How does a small protein grip a surface that mixes charged side chains, greasy ones and stretches of polar backbone? Each calls for a different chemical partner, and one compact fold has to present those partners at the proper spacing. That is the problem posed by this site, a patch of strands and loops on a META domain-containing protein from Corynebacterium.

The target's sequence is: MSIRALTAGALVVSALLLQGCSSAVSPVDTWGDDGPGRPQLTLSGDGRVSGTDGCNRLMGSWEEIDGTIELSEFASTLMACEGVDTWLSGARSLEIDGDTMHVFDGGGQELGTLGRS

The starting design, a minibinder of 73 residues, is: MLKVFKYEFKDEFEMFEEIKKWQKFLKENNIAFPPDPEYDYYALIDVDDEDDGKGGKKYYLYVYFYKRKKKNQ

Structure prediction before any mutation:
Amino acid sequence: MSIRALTAGALVVSALLLQGCSSAVSPVDTWGDDGPGRPQLTLSGDGRVSGTDGCNRLMGSWEEIDGTIELSEFASTLMACEGVDTWLSGARSLEIDGDTMHVFDGGGQELGTLGRS
Amino acid sequence: MLKVFKYEFKDEFEMFEEIKKWQKFLKENNIAFPPDPEYDYYALIDVDDEDDGKGGKKYYLYVYFYKRKKKNQ
């Protein structure tokens, strides 16, 4: 009968608690892929957001409210691009889950996701 | 194409404030984007930039106005 086997169990519990404490993430980063026709957003520490929906350039502001990132309506260039899905232009709020940004319209419908660059 | 307006800025944020004014103007005057059969006119808004030779940038705003071609009238 070995009491020392119980100490290994306690170390596993401690590791799980540390993982829970490290879940805070910063929205200030670039999200999405670089390249033509690809959606991308950059959130700045001064509350600005800029990027592209793959066709048009976007600019606005962001504010974090109760764990949700709220966006202003984007100011946008107005060019037509055949074959480009411009879904990001409809974004009104964001939710971050690690390296994945979930993007929602004004009605709360998820439009898509962007990976942290 | 009916008309093109060209603007220069030293600040990208300032350029996008002008874009916001144009978007409001287009809505208020029934100028479409994209082209729409219900409207006689449409506009495009495009931007560009270049280095200014001093470590900064110049930003260019282009607003294009068109009369929509009507099919077989």

All structures and binding effects described here are computed predictions, and nothing has been measured. Each design is made by editing the best binder so far, which I call the template.

If I introduce Pro34→Leu into a loop of the starting binder, does binding go down? Yes, predicted binding drops sharply. Pro34 has no steady contact with the target, yet with leucine there the binder cannot be placed reliably. Proline restricts the backbone, so it may help shape this version of the loop, but the contacts do not explain the loss.

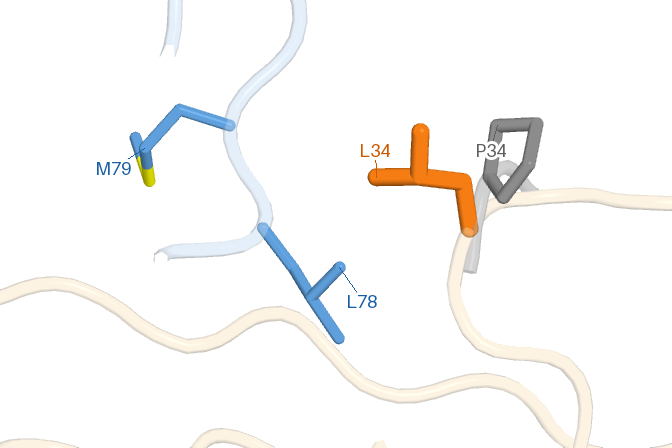
Pro34→Leu is shown with target Leu78 and Met79, with the old side chain gray, the new one orange and the target's residues blue. Here and below, any dashes link polar atoms that lie close in one sampled model; some don't hold up in repeat predictions, and the text doesn't count them.

Does the binder bind the target better with Gln23→Phe in its first helix? No, it is predicted to bind far worse. Gln23 forms a hydrogen bond to the backbone of target Ser76, which a phenylalanine side chain cannot do. No dependable pose emerges, so in this setting the ring apparently fails to make up for the lost bond.

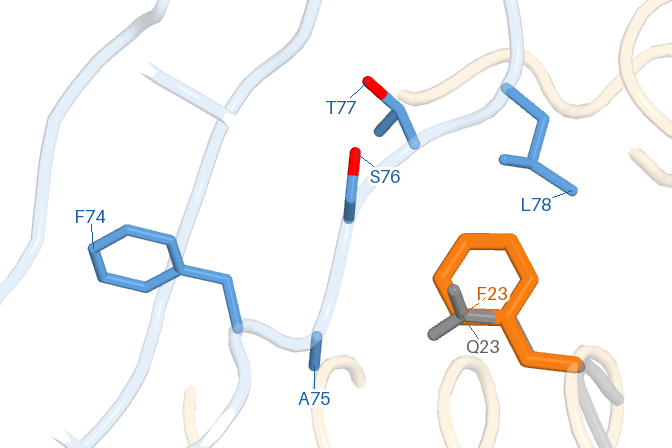
Gln23→Phe is laid onto the earlier design's pose, beside the target stretch from Phe74 to Leu78.

Would you expect Phe33→Ala, Pro34→Leu and Leu44→Tyr together to help this binder engage the target? Yes, they are predicted to help. Phe33 lies against target Leu78 and Met79, while the smaller Ala33 touches only Leu78. Leu34 now covers target Leu78, Met79 and Ala80, and Tyr44, in the binder's second strand, keeps the contact with Met79.

Since Pro34→Leu fares badly alone, its value depends on its company. Perhaps removing the neighboring ring gives leucine room to reach this greasy patch, though no single edit can take the credit. All three carry forward into the new template.

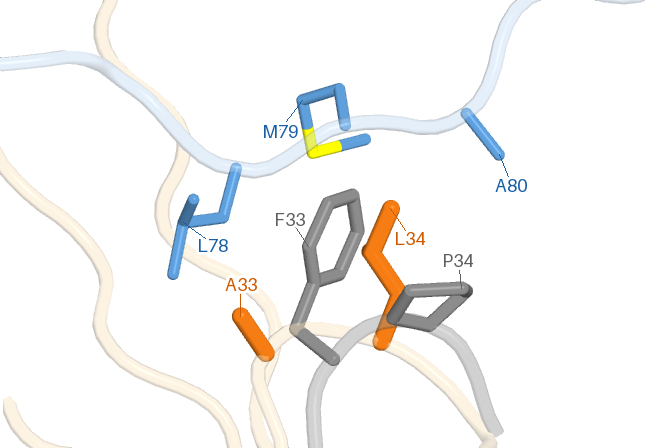
Phe33→Ala and Pro34→Leu appear with target Leu78, Met79 and Ala80.

So if I now introduce Ile45→Gln in the second strand, does binding go down? Yes, modelled binding falls steeply. Ile45 rests against target Thr77 and Leu78, and its backbone hydrogen-bonds to that of Leu78. Gln45 only grazes this loop, and binder Leu34 loses Leu78 too. New contacts elsewhere, including a salt bridge from binder Asp11 to target Arg48, do not compensate. A flexible, polar side chain seems a poor support for the backbone pairing.

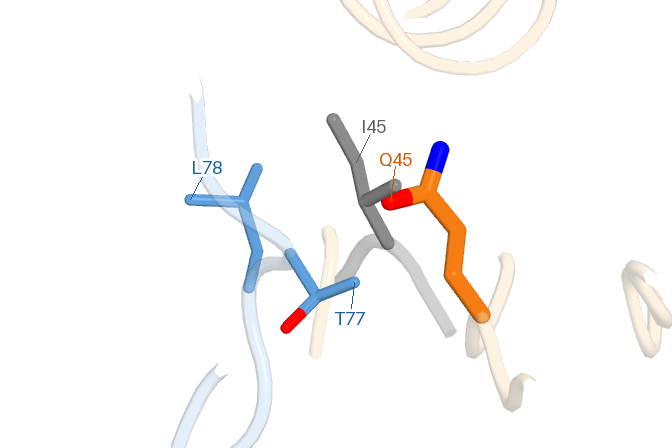
Ile45→Gln is shown with target Thr77 and Leu78.

Does the binder do better with Ile45→Gly? No, its computed binding is far worse than the template's, and no clear bound arrangement is found. Glycine could in principle make the same backbone hydrogen bond, but it offers target Thr77 and Leu78 no side chain, and its flexibility may loosen the strand.

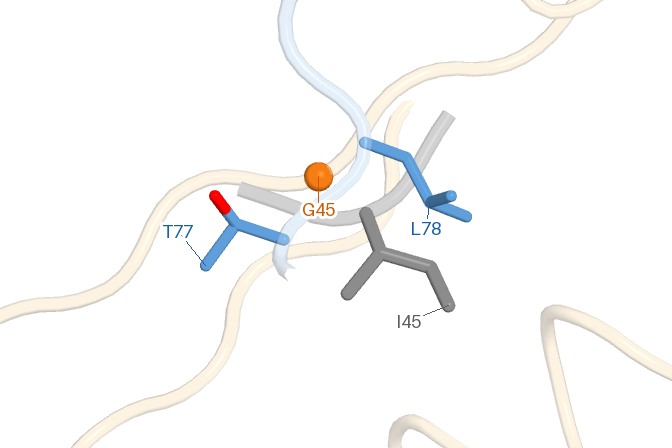
Ile45→Gly is drawn beside target Thr77 and Leu78.

Would you expect Glu12→Asp, Ala33→Ile and Ile45→Val to help? No, they are predicted to hinder engagement greatly. Asp12 keeps the negative charge and the contact with target Met59, but it is one carbon shorter and loses the salt bridge to target Arg57. Val45 retains the backbone bond and packing with target Leu78 but gives up Thr77. Ile33 still touches Leu78, while its neighbor Leu34 loses both Leu78 and Met79. Any of these losses could contribute.

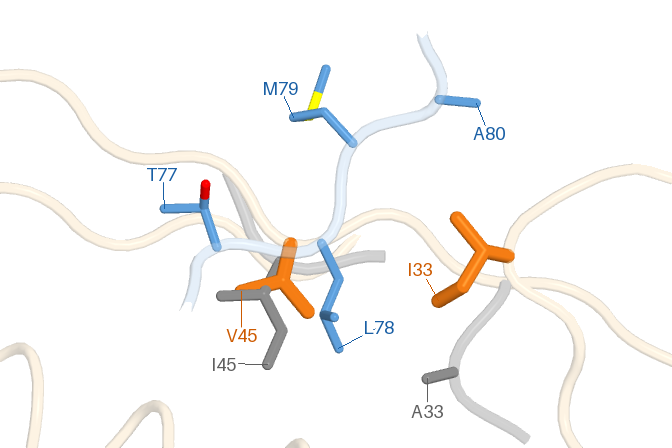
Ile45→Val and Ala33→Ile appear with the target stretch from Thr77 to Ala80.

If I introduce Lys20→Arg in the first helix, does binding go down? No, predicted binding goes up. Lys20 leans on target Ala75, and Arg20 keeps that contact while adding a hydrogen bond to the backbone of target Glu73. Both side chains are positive, so the gain probably comes from arginine's longer reach and its broad, hydrogen-donating tip. Arg20 joins the template.

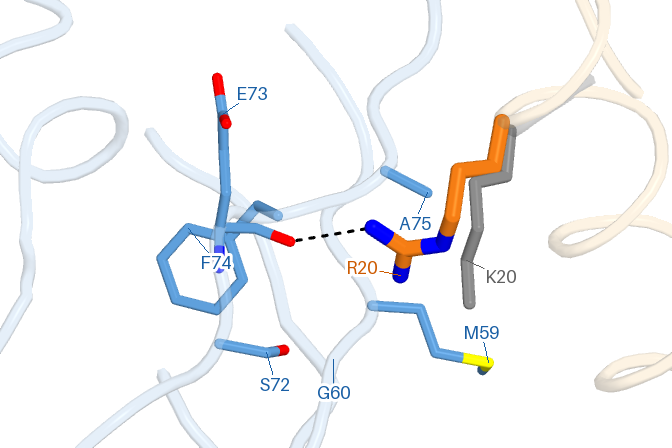
Lys20→Arg is shown with target residues including Glu73, Phe74 and Ala75.

Does the binder bind better with Glu12→Arg, Lys27→Arg and Tyr44→Leu? No, it is modelled to bind worse. Arg12 still touches target Met59, but it puts a positive charge where target Arg57 had a negative partner. The salt bridge from Lys27 to target Glu73 also goes, as Arg27 finds no lasting contact. Leu44 merely brushes target Leu78, whereas Tyr44 rests on Met79. Each edit gives something up, so the blame cannot be assigned to one.

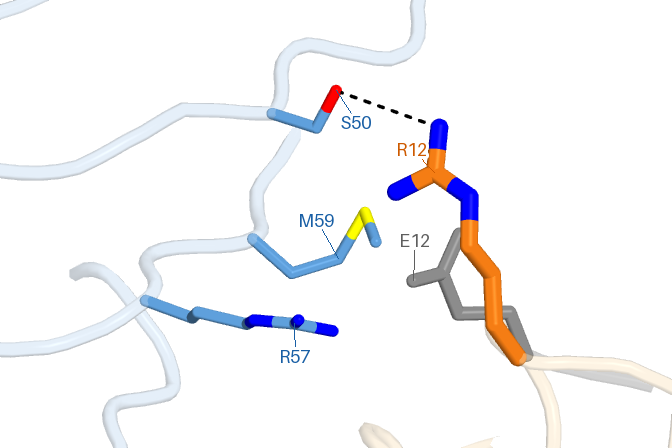
Glu12→Arg is drawn with target Ser50, Arg57 and Met59.

Would you expect Phe13→Val, Phe16→Leu and Arg20→Met to help the binder engage? No, the prediction is a large setback, with no trustworthy pose. In the template, Phe13 lies against target Arg48, and Phe16 spans target Arg57, Met59 and Ala75. Flat rings suit the flat tips of arginines and the sulfur of methionine. This design removes both rings along with Arg20's hydrogen bond, probably stripping away much of the helix's hold.

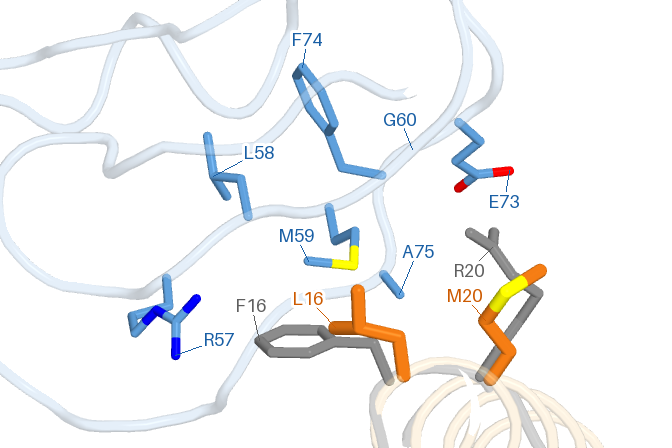
Phe16→Leu and Arg20→Met are laid onto the earlier design's pose, with target residues including Arg57, Met59, Glu73 and Ala75.

So if I introduce only Phe16→Ile, does binding go down? Yes, computed binding drops a long way. Ile16 keeps target Met59 but misses Arg57 and Ala75. Contacts shift along the helix too: binder Ile19 picks up Met59 as Glu12 loses it, and Lys27 loses its salt bridge to target Glu73. Being hydrophobic seems insufficient here, and the breadth of the ring probably matters.

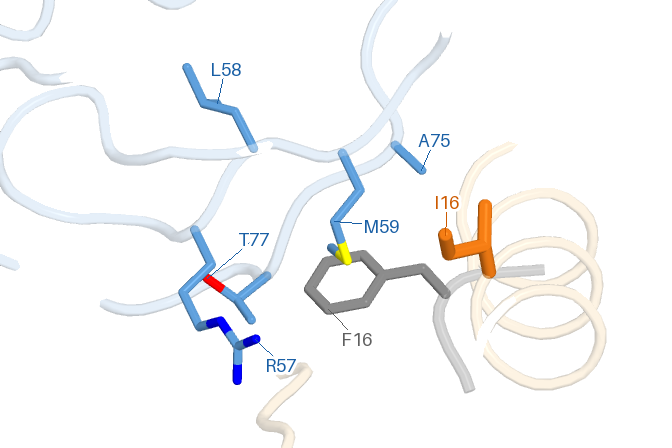
Phe16→Ile appears with target residues including Arg57, Met59 and Ala75.

Does the binder bind the target better with Met15→Trp? No, it is expected to bind far worse. Met15, in the first helix, only skims target Arg57, and with tryptophan the binder has no convincing placement. The bulky ring may crowd the interface or disturb the binder's own fold, but the contacts leave the cause open.

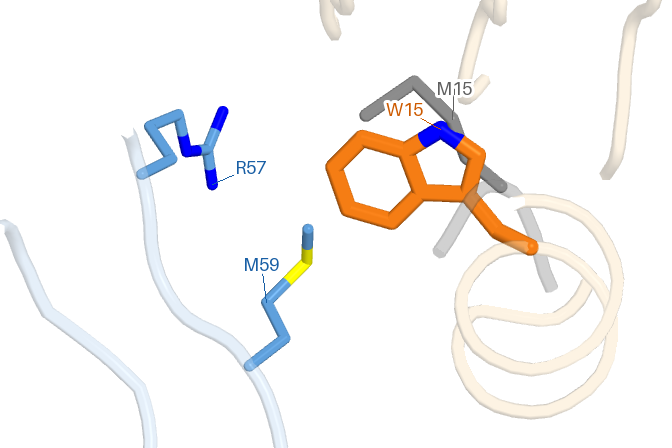
Met15→Trp is shown with target Arg57 and Met59.

Would you expect Phe13→Trp, Ile45→Trp and Asp46→Met to help? No, they are predicted to hinder engagement. Trp13 keeps target Arg48 and adds Met59 and Gly60, and binder Phe16 and Ile19 gain contacts as well. Trp45 still touches target Leu78, but trades the backbone pairing for a hydrogen bond to the backbone of Ser76. Met46 loses the contact Asp46 makes with target Met79, binder Ala33 and Leu34 both lose Leu78, and Leu34 also loses Met79. The helix's gains appear too small to repay these losses.

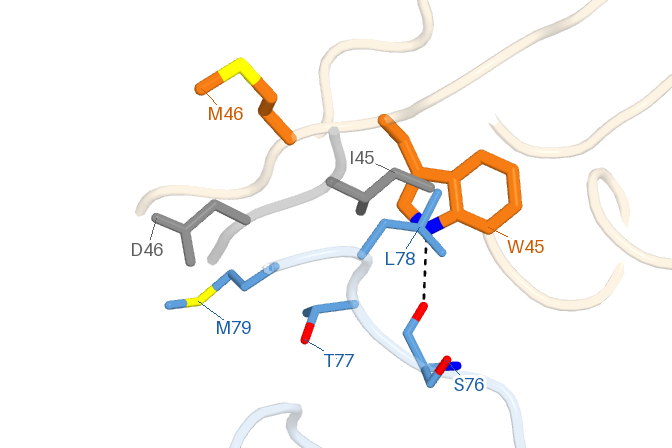
Ile45→Trp and Asp46→Met are drawn with the target stretch from Ser76 to Met79.

If I introduce Ile19→His, Ala33→Tyr and Ile45→Thr, does binding go down? Yes, predicted binding falls heavily, and the binder's position becomes uncertain. In the template, Ile19 touches target Ser76, Ala33 touches Leu78, and Ile45 touches Thr77 and Leu78. All three replacements bring polar groups to places held by nonpolar side chains, a plausible cost, though their effects cannot be separated.

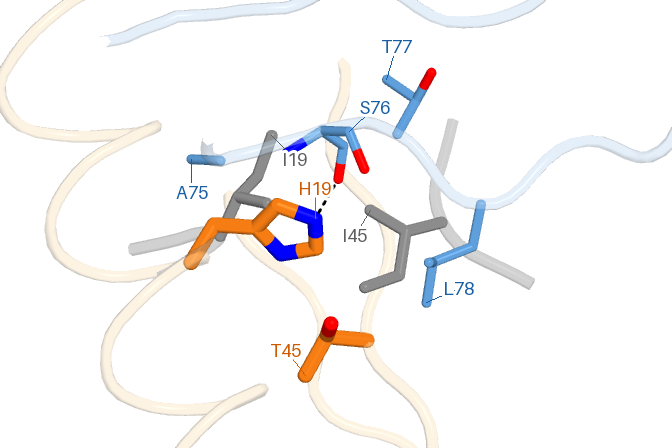
Ile19→His and Ile45→Thr appear with the target stretch from Ala75 to Leu78.

Does the binder bind better with Phe16→Leu, Arg20→Lys and Gln23→Ala? No, modelled binding is far worse, and no reliable complex forms. Besides losing the ring at position 16, this design removes the side chains that hydrogen-bond to the target's backbone at Glu73 and Ser76. Lys20 undoes an earlier gain, but its share of this drop is unknown.

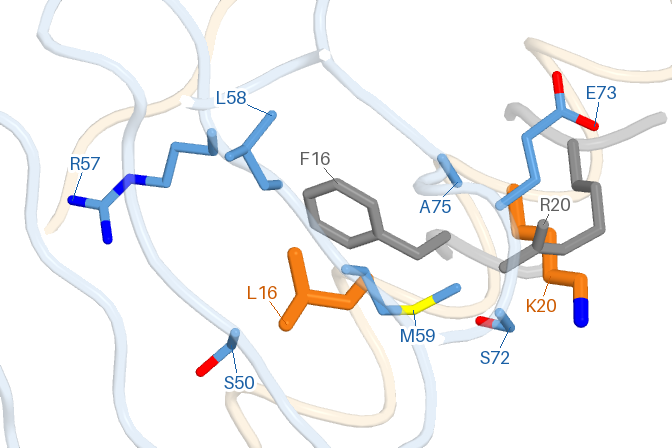
Phe16→Leu and Arg20→Lys are shown with target residues including Arg57, Met59, Glu73 and Ala75.

Would you expect Glu12→His, Phe13→Trp and Leu26→Phe to help this binder engage? No, computed engagement is weaker. Trp13 adds target Met59 to its contact with Arg48, and Phe26 settles against target Leu78, which Leu26 hardly reaches. His12 keeps Met59 but loses the salt bridge to target Arg57. Aspartate, arginine and histidine at position 12 all lose that bridge in designs that fare worse, which suggests it matters, although each comes with other edits.

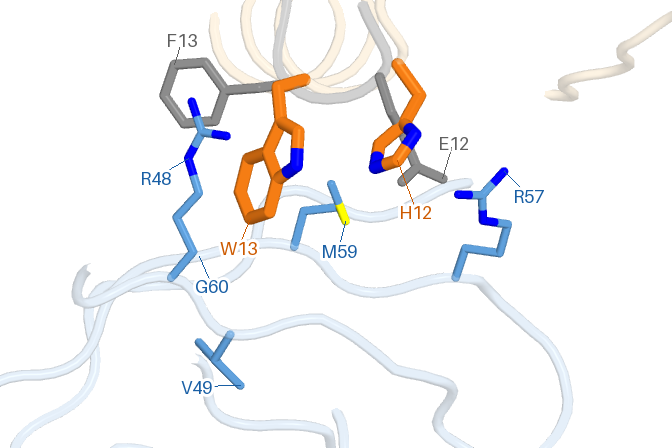
Phe13→Trp and Glu12→His are drawn with target residues including Arg48, Arg57 and Met59.

So if I introduce Gln23→Phe into the present template, does binding go down? No, predicted binding goes up. Phe23 gives up the hydrogen bond to target Ser76 and lies against Leu78 instead. Binder Phe16 extends onto target Ser76 and Thr77, and binder Asp11 gains a salt bridge to target Arg48. In exchange, binder Lys27 loses its bridge to target Glu73, and Ile45 loses Thr77. Phe23 joins the template.

The same edit does badly in the starting design, which differs at positions 20, 33, 34 and 44. The remodelled loop may leave room for a ring beside Leu78, or Arg20 may make the glutamine's hydrogen bond dispensable. In either case, an edit's outcome depends on the sequence around it.

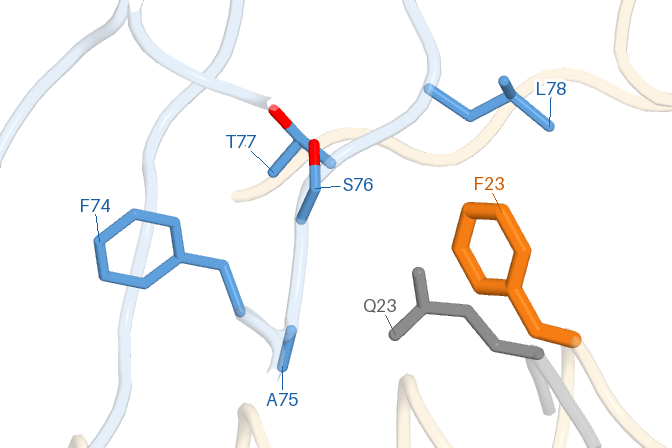
Gln23→Phe appears with the target stretch from Phe74 to Leu78.

Does the binder bind the target better with Phe13→Ile? No, it is predicted to bind far worse. In this template Phe13 spreads across target Arg48, Met59 and Gly60, and with isoleucine no well-defined pose remains. A shorter, branched side chain probably cannot cover that surface as a ring does, and branching next to the backbone is also less comfortable in a helix.

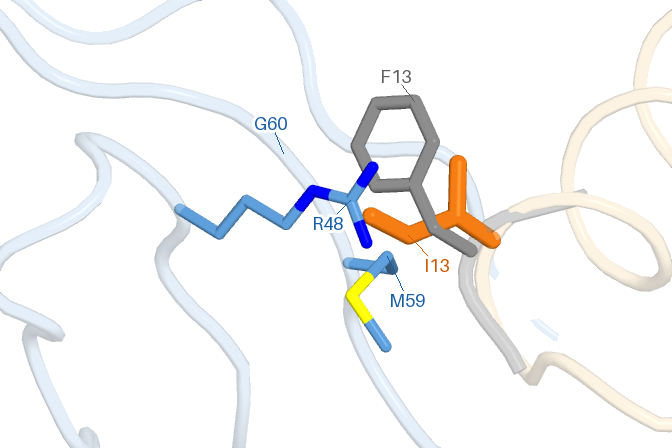
Phe13→Ile is laid onto the earlier design's pose, with target Arg48, Met59 and Gly60.

The best design overall therefore carries Lys20→Arg, Gln23→Phe, Phe33→Ala, Pro34→Leu and Leu44→Tyr. It is predicted to bind far better than the start, and its interface is modelled with confidence.

Its sequence is: MLKVFKYEFKDEFEMFEEIRKWFKFLKENNIAALPDPEYDYYAYIDVDDEDDGKGGKKYYLYVYFYKRKKKNQ

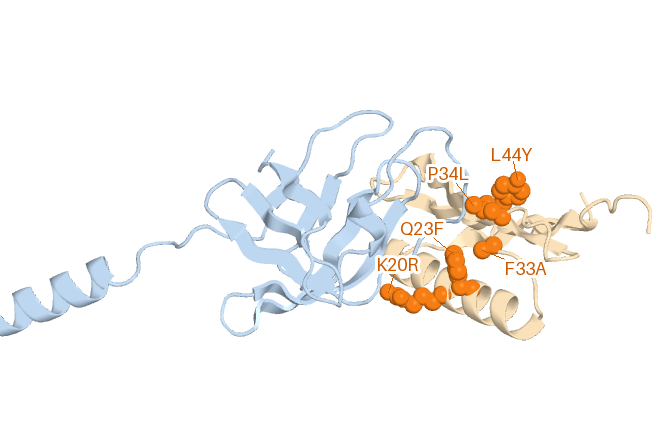
The whole final complex is shown with the target pale blue, the binder pale orange and the side chains that differ from the start as orange spheres.

What, then, does this target want from a binder? Over the target's strands, the predictions favor aromatic rings flanked by acids. Binder Phe13 and Phe16 cover the surface around target Met59, while Asp11 and Glu12 pair with target Arg48 and Arg57. Further along the helix, they favor arginine at position 20, a hydrogen-bond donor long enough to reach the backbone of target Glu73.

Around the target loop from Thr77 to Ala80, they favor mostly nonpolar packing and a backbone hydrogen bond from binder Ile45 to target Leu78. A small Ala33 beside Leu34 works well here, and Phe23 helps once the other changes are present. Binder Tyr44 and Asp46 rest on target Met79, and Val47 on Thr77.

The predictions argue against trading the rings at positions 13 and 16 for aliphatic side chains, putting tryptophan at 15, or placing a polar residue or glycine at 45. Less directly, they argue against replacing Glu12, and against gaining contacts elsewhere at the cost of the hold on target Leu78 and Met79.